# Reading the interface between a minibinder and PrtN

The starting design is a 78-residue minibinder that lays its first helix across the pyocin activator protein PrtN from Pseudomonadota, with support from its second helix and the following loop.

Target sequence: MSELVGEFELRLTDRYGEFVPPSSLWKELGFATPASFRKALSQNRVEVEVFDISGRRGSFARARDVARWQATVYATRRRHGTQQS

Starting design: SEEEREKAAAKEGLGYNLQLFLEMDAKMAGTEGEPVSREAAESVLSVLLTMHFKDVPEILGEEEIRAVLDKVLAKLNQ

Structure prediction before any mutation:
Amino acid sequence: MSELVGEFELRLTDRYGEFVPPSSLWKELGFATPASFRKALSQNRVEVEVFDISGRRGSFARARDVARWQATVYATRRRHGTQQS
Amino acid sequence: SEEEREKAAAKEGLGYNLQLFLEMDAKMAGTEGEPVSREAAESVLSVLLTMHFKDVPEILGEEEIRAVLDKVLAKLNQ
Repeated sequence: MSELVGEFELRLTDRYGEFVPPSSLWKELGFATPASFRKALSQNRVEVEVFDISGRRGSFARARDVARWQATVYATRRRHGTQQS
Repeated sequence: SEEEREKAAAKEGLGYNLQLFLEMDAKMAGTEGEPVSREAAESVLSVLLTMHFKDVPEILGEEEIRAVLDKVLAKLNQ
């Protein structure tokens, strides 16, 4: 798990730095569209902590937090696909 | 048009995540640079659509989803 999280984090930090910006956050969290993401935010259905940065529009998330979530989703898929726990 | 922008975003989101998971599969298996089978890509796509991208079939038709799959495979296997 930690090696897997590290791989996702390296990819995100290489692309965005420490924070994933609102223009890309929706797709990194697996929402179909920005509108779908905004709907989920309004309904408190986004599992990763998001926050605003003063003077900038939209919600941000830390690359590390997104990577942990992505690794969890990926690992769950792998376990179901391989029939091993 | 707004419909076209919504479809473009959905294609981008689905394709990005499909490619991400397939690339991670290759890294974890030590098979980076080897051809990705269509069967493997279809398996990942099916899980993504069922578990994570449930609203994509409401936006994209089957032909559009297949086009995303084909584009990702072409990119990974170039």

On the binder's first helix, Leu20, Phe21 and Met24 gather around target Phe8, while Asp25 meets target Tyr74 and Arg77. Earlier in that helix, Tyr16 lies against target Lys27 and Glu28. The second helix leans on target Arg77, and the binder's loop covers the target loop from Gly30 to Ala32. All structures and outcomes here are computed rather than measured, so real binding may differ.

Each round tests one binder mutation against the running best, which is initially the starting design.

## The middle of the first helix

Round 1. What does Met24Tyr do to binding?

Prediction: Met24Tyr is predicted to weaken binding greatly. The flexible methionine nestles among target Leu4, Glu7, Phe8 and Tyr74. The tyrosine variant cannot be placed reliably on the target, so its contacts are unknown, but a rigid ring may be too bulky for this space.

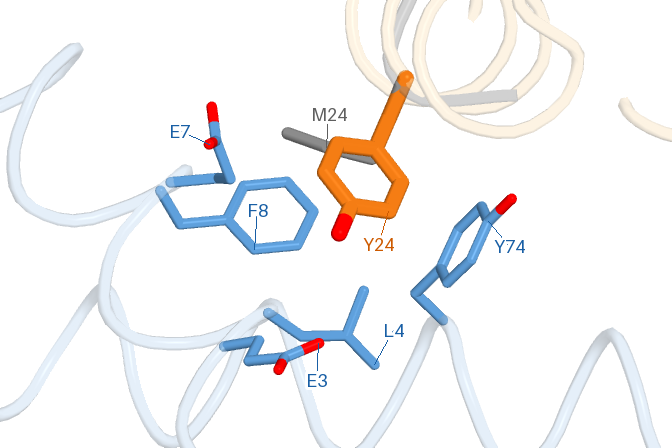
Met24Tyr, with the old side chain in gray, the new one in orange, and target residues including Leu4, Glu7, Phe8 and Tyr74 in blue. Throughout, dashed lines are the polar contacts of just the one model drawn; a bond that most other predictions lack is treated as absent in the text.

Round 2. How does the design fare with Tyr16Lys?

Prediction: Tyr16Lys is predicted to impair binding. The binder's tyrosine rests against target Lys27 and Glu28 and hydrogen-bonds to the latter. Lysine forms a salt bridge with Glu28, but brings its positive charge near target Arg15 and Lys27. Repulsion and lost ring packing probably outweigh the new pairing.

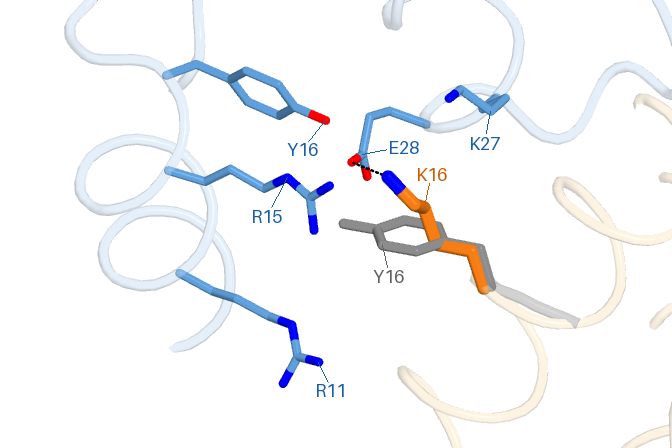
Tyr16Lys beside target Arg15, Lys27 and Glu28.

Round 3. What about Tyr16Arg at the same position?

Prediction: Tyr16Arg is also predicted to weaken binding. Arginine pairs with target Glu28, lies along target Arg15 and hydrogen-bonds to the target's own Tyr16. Like lysine, however, it sits near the positive charges of Arg15 and Lys27, which suggests that this patch is better served by a neutral ring.

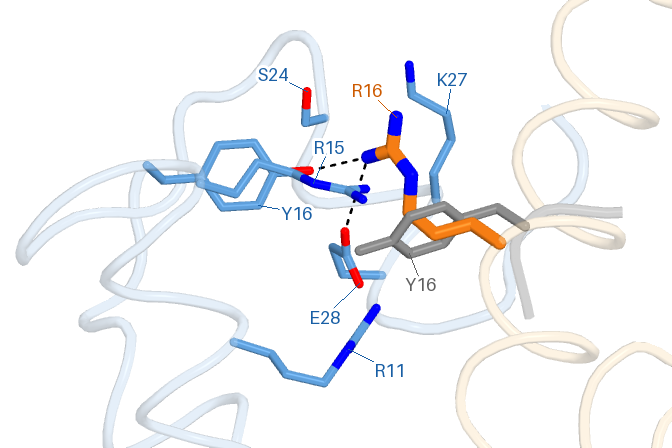
Binder Tyr16Arg among target Arg15, Tyr16, Lys27 and Glu28.

## The binder's loop and the length of the first helix

Round 4. How does Asp55Gln, in the binder's loop, affect binding?

Prediction: Asp55Gln is predicted to leave binding about the same. Aspartate only grazes target Ala32, and glutamine only grazes target Ser36, so neither appears to contribute much here. Binder Phe21 also loses contact with target Phe8, at no evident cost.

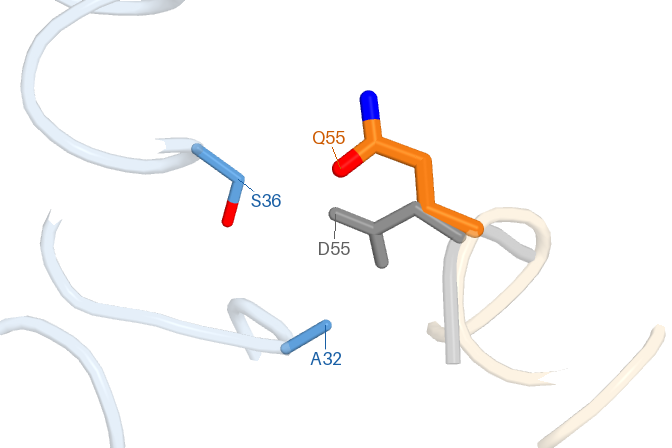
Asp55Gln near target Ala32 and Ser36.

Round 5. What follows from Phe21His on the first helix?

Prediction: Phe21His is predicted to strengthen binding greatly, and it joins the running best. Phenylalanine touches target Phe8, Val73, Tyr74 and Arg77. Histidine gives up Phe8, keeps the others and adds a hydrogen bond to Arg77. A smaller, polar ring seems to suit this boundary between nonpolar and charged surface. Binder Glu12 also gains contact with target Trp26, and binder Met28 with target Tyr74.

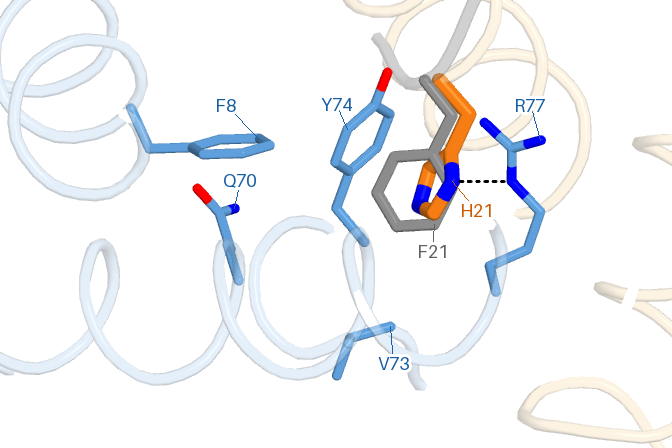
Phe21His with target Phe8, Val73, Tyr74 and Arg77.

Round 6. What is the effect of Glu6Asp, near the start of that helix?

Prediction: Glu6Asp makes no appreciable difference to predicted binding. The side chain shortens but keeps its charge, and both versions merely brush target Thr33 at the rim of the interface.

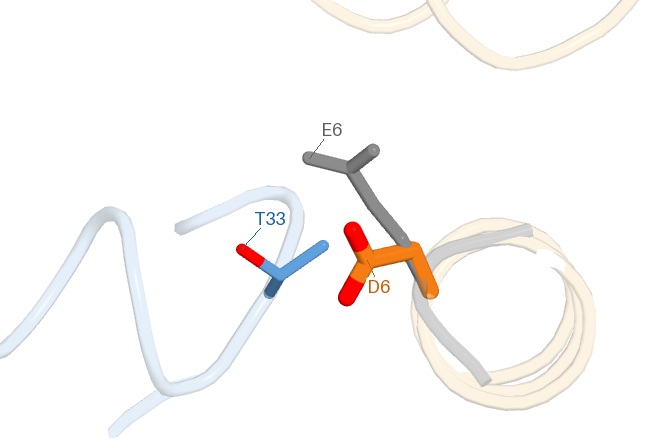
Glu6Asp near target Thr33.

Round 7. How does binding respond to Asp25Pro, late in the same helix?

Prediction: Asp25Pro is predicted to impair binding severely. In the running best, aspartate hydrogen-bonds to target Tyr74 through both backbone and side chain, and forms salt bridges with target Arg77 and Arg78. Proline still touches Tyr74 but makes none of these polar links. It may also distort the helix, since contacts shift as far away as binder Ala9, which leaves target Thr33.

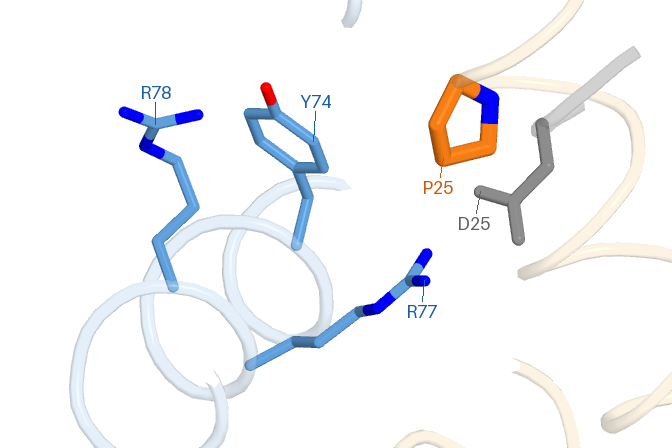
Asp25Pro facing target Tyr74, Arg77 and Arg78.

Round 8. What happens with Leu20Lys, midway along the helix?

Prediction: Leu20Lys is predicted to weaken binding. Leucine fits against target Phe8 and Arg11, and lysine trades that packing for a salt bridge with target Glu28. The charge pair apparently cannot repay the loss of nonpolar contact.

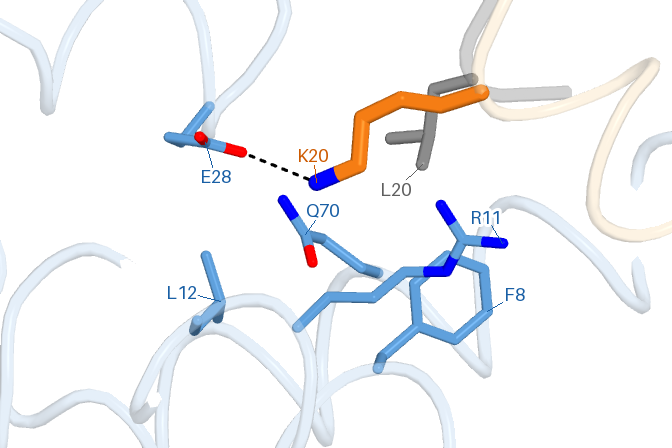
Leu20Lys with target Phe8, Arg11 and Glu28.

Round 9. And with Leu20Phe?

Prediction: Leu20Phe is predicted to weaken binding sharply. The ring keeps leucine's partners, target Phe8 and Arg11, and also reaches target Gln70. Elsewhere, binder Tyr16 gains a hydrogen bond to target Arg15, while binder Met24 loses contact with target Glu7. These contacts do not explain so large a drop, though the ring's shape may fit poorly.

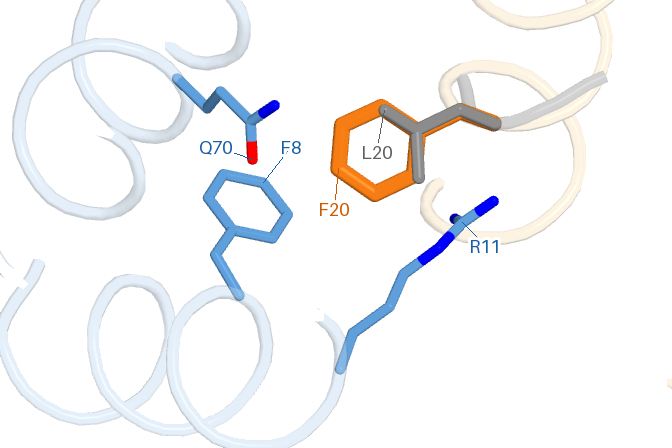
Leu20Phe beside target Phe8, Arg11 and Gln70.

## Around the target's loop

Round 10. What does Gly13Ser, on the first helix, do?

Prediction: Gly13Ser is predicted to improve binding and is carried forward. Glycine scarcely reaches target Trp26 and Lys27. Serine settles against target Trp26 and Ala32 and hydrogen-bonds to the backbone of target Phe31, while the backbones of binder Ala10 and target Ala32 form a hydrogen bond too. A small hydroxyl plausibly helps secure this loop, although binder Glu12 and Met51 lose contact with target Trp26 and Arg77, respectively.

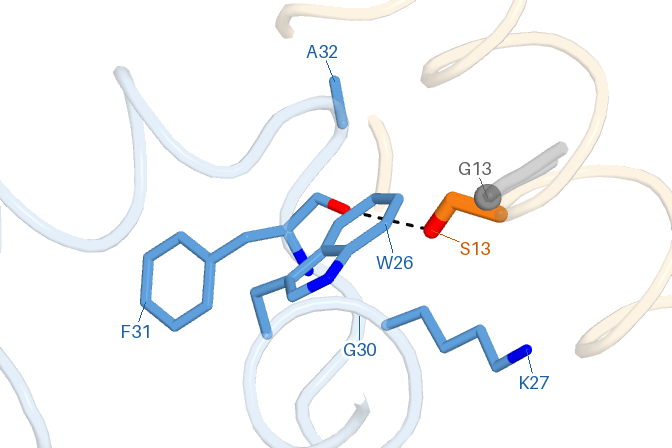
Gly13Ser next to target Trp26, Phe31 and Ala32.

Round 11. How does Ser13Tyr compare with the running best?

Prediction: Ser13Tyr is predicted to impair binding greatly. Tyrosine touches target Lys27, Phe31 and Ala32, but serine's hydrogen bond to Phe31 disappears, as does the backbone link between binder Ala10 and target Ala32. The large ring probably props the helix away from the loop.

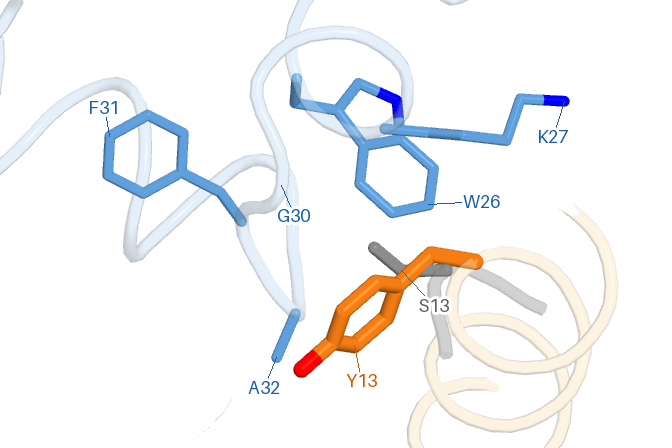
Ser13Tyr with target Lys27, Phe31 and Ala32.

Round 12. What comes of Phe53Met in the binder's loop?

Prediction: Phe53Met is predicted to strengthen binding and enters the running best. Both side chains rest on target Gly30, so the direct contact does not explain the gain. A flexible methionine may let its neighbors settle: binder Asp55 now lies against target Ala32 and hydrogen-bonds to its backbone. Farther off, the backbone of binder Met24 gains a hydrogen bond to target Tyr74, while binder Ser13 and Met51 lose contact with target Trp26 and His80, respectively.

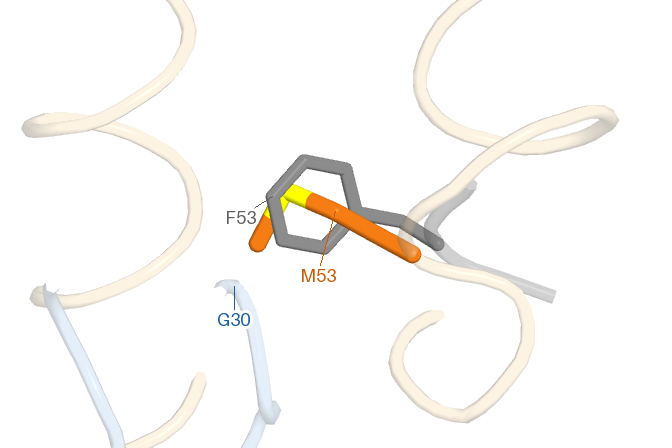
Phe53Met beside target Gly30.

## The second helix and the later turns of the first

Round 13. How does Val44Thr, on the second helix, fare?

Prediction: With Val44Thr, predicted binding is essentially unchanged, and valine stays. The similarly shaped threonine keeps the contact with target Arg77 and adds a hydrogen bond to it, while the backbone bond from binder Met24 to target Tyr74 is lost. Gain and loss may cancel.

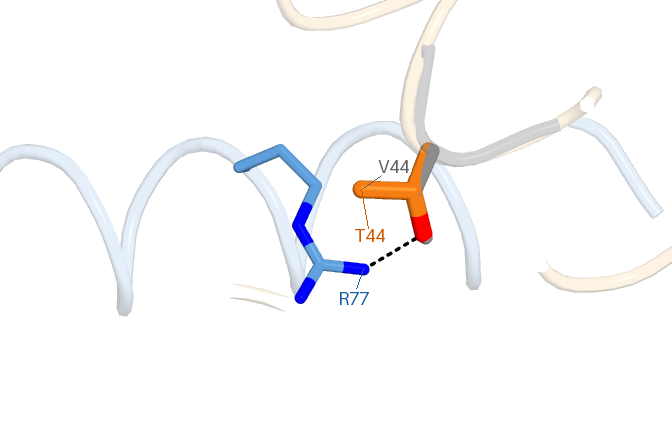
Val44Thr against target Arg77.

Round 14. What does Met51Trp do farther along that helix?

Prediction: Met51Trp is predicted to have little effect on binding. Methionine lies across target Thr76 and Arg77, whereas tryptophan meets target His80. The larger side chain seems simply to exchange one surface contact for another.

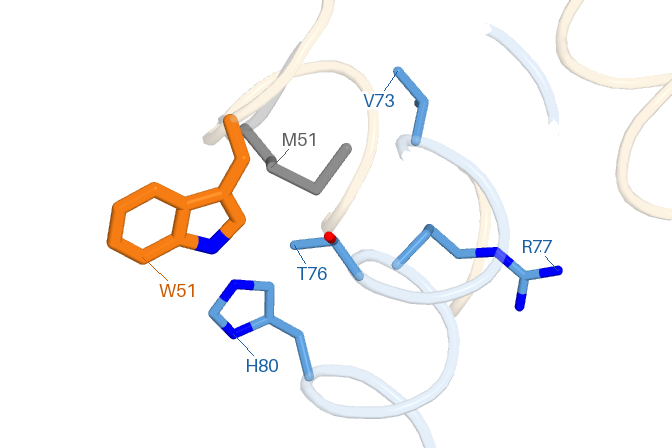
Met51Trp with target Thr76, Arg77 and His80.

Round 15. What is the result of Glu23Arg on the first helix?

Prediction: Binding is expected to hold steady with Glu23Arg. Glutamate forms a salt bridge with target Arg11, while arginine finds no lasting partner, and binder Met51 gains contact with target His80. The bridge appears dispensable, perhaps because water competes well for these charges.

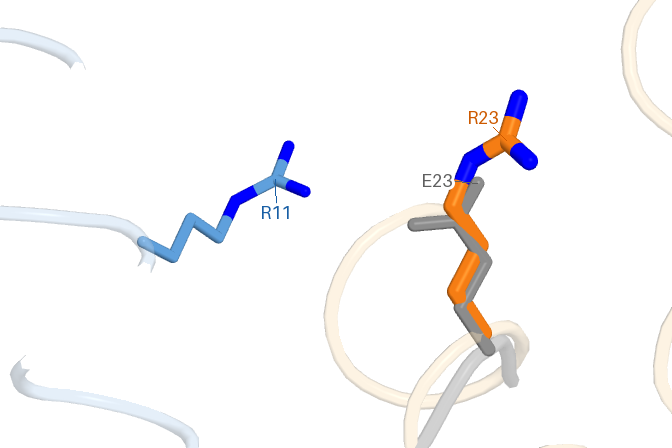
Glu23Arg near target Arg11.

Round 16. Back on the second helix, how does Met51Thr affect binding?

Prediction: Met51Thr is predicted to leave binding much as it is. The short threonine gives up target Thr76 and Arg77 without finding a replacement, while binder Met28 picks up target Leu4. Together with the tryptophan result, this suggests that position 51 bears little of the load.

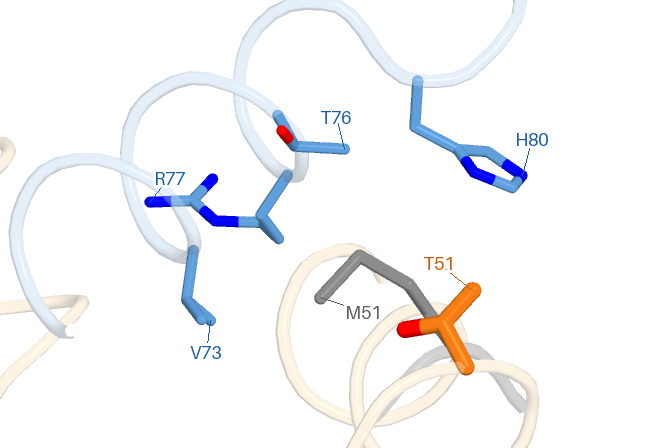
Met51Thr near target Thr76, Arg77 and His80.

Round 17. What about Met28Lys, toward the end of the first helix?

Prediction: Met28Lys is predicted to be roughly neutral for binding. Methionine leans on target Tyr74, whereas lysine only skims target Leu4, Tyr74 and Arg78. Binder Met24 also loses its backbone bond to Tyr74, so neither interaction looks essential.

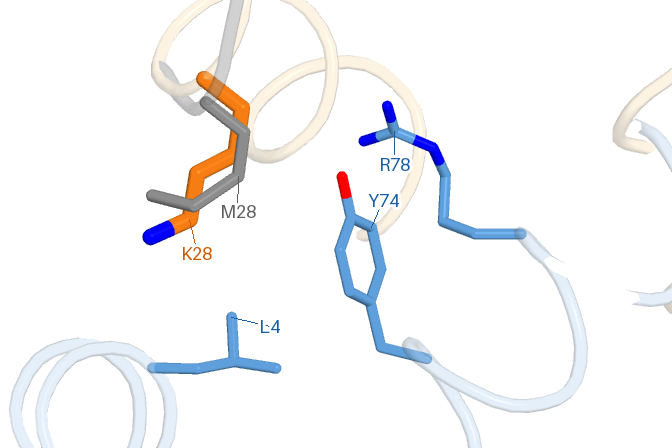
Met28Lys with target Leu4, Tyr74 and Arg78.

## Beside target Phe31 and Ala32

Round 18. How does the design respond to Asp55Asn in its loop?

Prediction: Asp55Asn leaves predicted binding about level. In the running best, aspartate touches target Phe31 and Ala32 and hydrogen-bonds to the Ala32 backbone and to target Ser36. Asparagine retains only a glancing contact with Ala32, while binder Ser13 regains target Trp26. This cautions against crediting Asp55's contacts alone for the effect of Phe53Met.

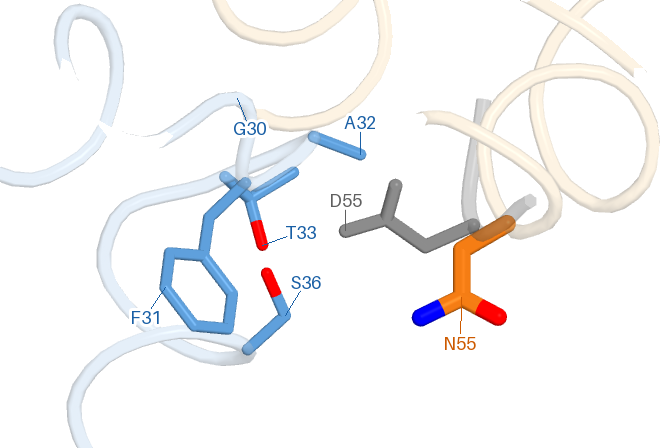
Asp55Asn beside target Phe31, Ala32 and Ser36.

Round 19. What does Ser13Tyr do now that binder Met53 is in place?

Prediction: Ser13Tyr is again predicted to weaken binding greatly. Tyrosine spreads over target Lys27, Gly30, Phe31 and Ala32 and hydrogen-bonds to the Gly30 backbone instead of that of Phe31. Yet binder Ala9 loses target Trp26 and Thr33, and binder Ala10 loses its backbone bond to Ala32. As before, the ring's own contacts seem to cost the helix its close approach.

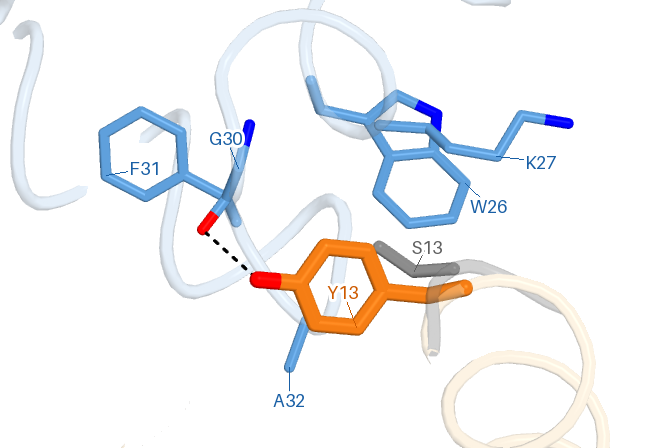
Ser13Tyr among target Lys27, Gly30, Phe31 and Ala32.

## The whole interface

The best design of the series carries Gly13Ser/Phe21His/Phe53Met. Together these mutations are predicted to improve binding greatly over the start, and the interface is modelled with confidence.

Final design: SEEEREKAAAKESLGYNLQLHLEMDAKMAGTEGEPVSREAAESVLSVLLTMHMKDVPEILGEEEIRAVLDKVLAKLNQ

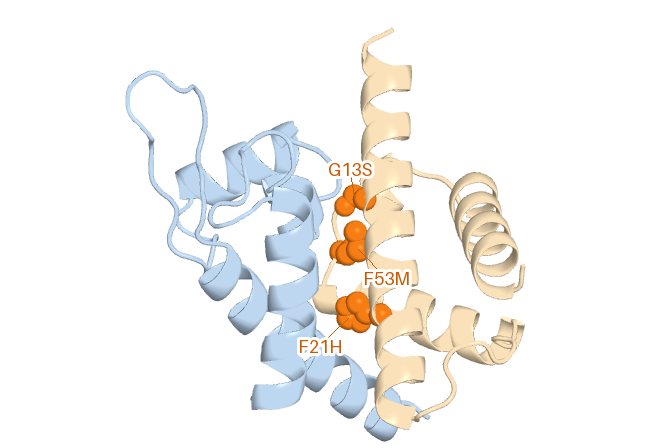
The final complex, with the target in pale blue, the binder in pale orange, and the side chains of Gly13Ser/Phe21His/Phe53Met as orange spheres.

The predictions favor a binder whose first helix carries the interface through positions 13, 16, 20, 21, 24 and 25. Around target Phe8, they favor aliphatic side chains: leucine at 20 and flexible methionine at 24. Toward target Tyr74, Arg77 and Arg78, they favor polar partners: a hydrogen-bonding histidine at 21 and a negatively charged aspartate at 25. Position 16 does best with tyrosine, which reaches target Glu28 without adding charge. At the target's loop, the preference is for a small hydrogen-bonding serine at binder position 13, and for methionine over phenylalanine at 53.

Binder positions 6, 23, 28, 44, 51 and 55 tolerate the substitutions tried, even where a hydrogen bond or salt bridge comes or goes. The predictions argue against bulky aromatic rings at 13, 20 and 24, positive charge at 16 and 20, and proline at 25.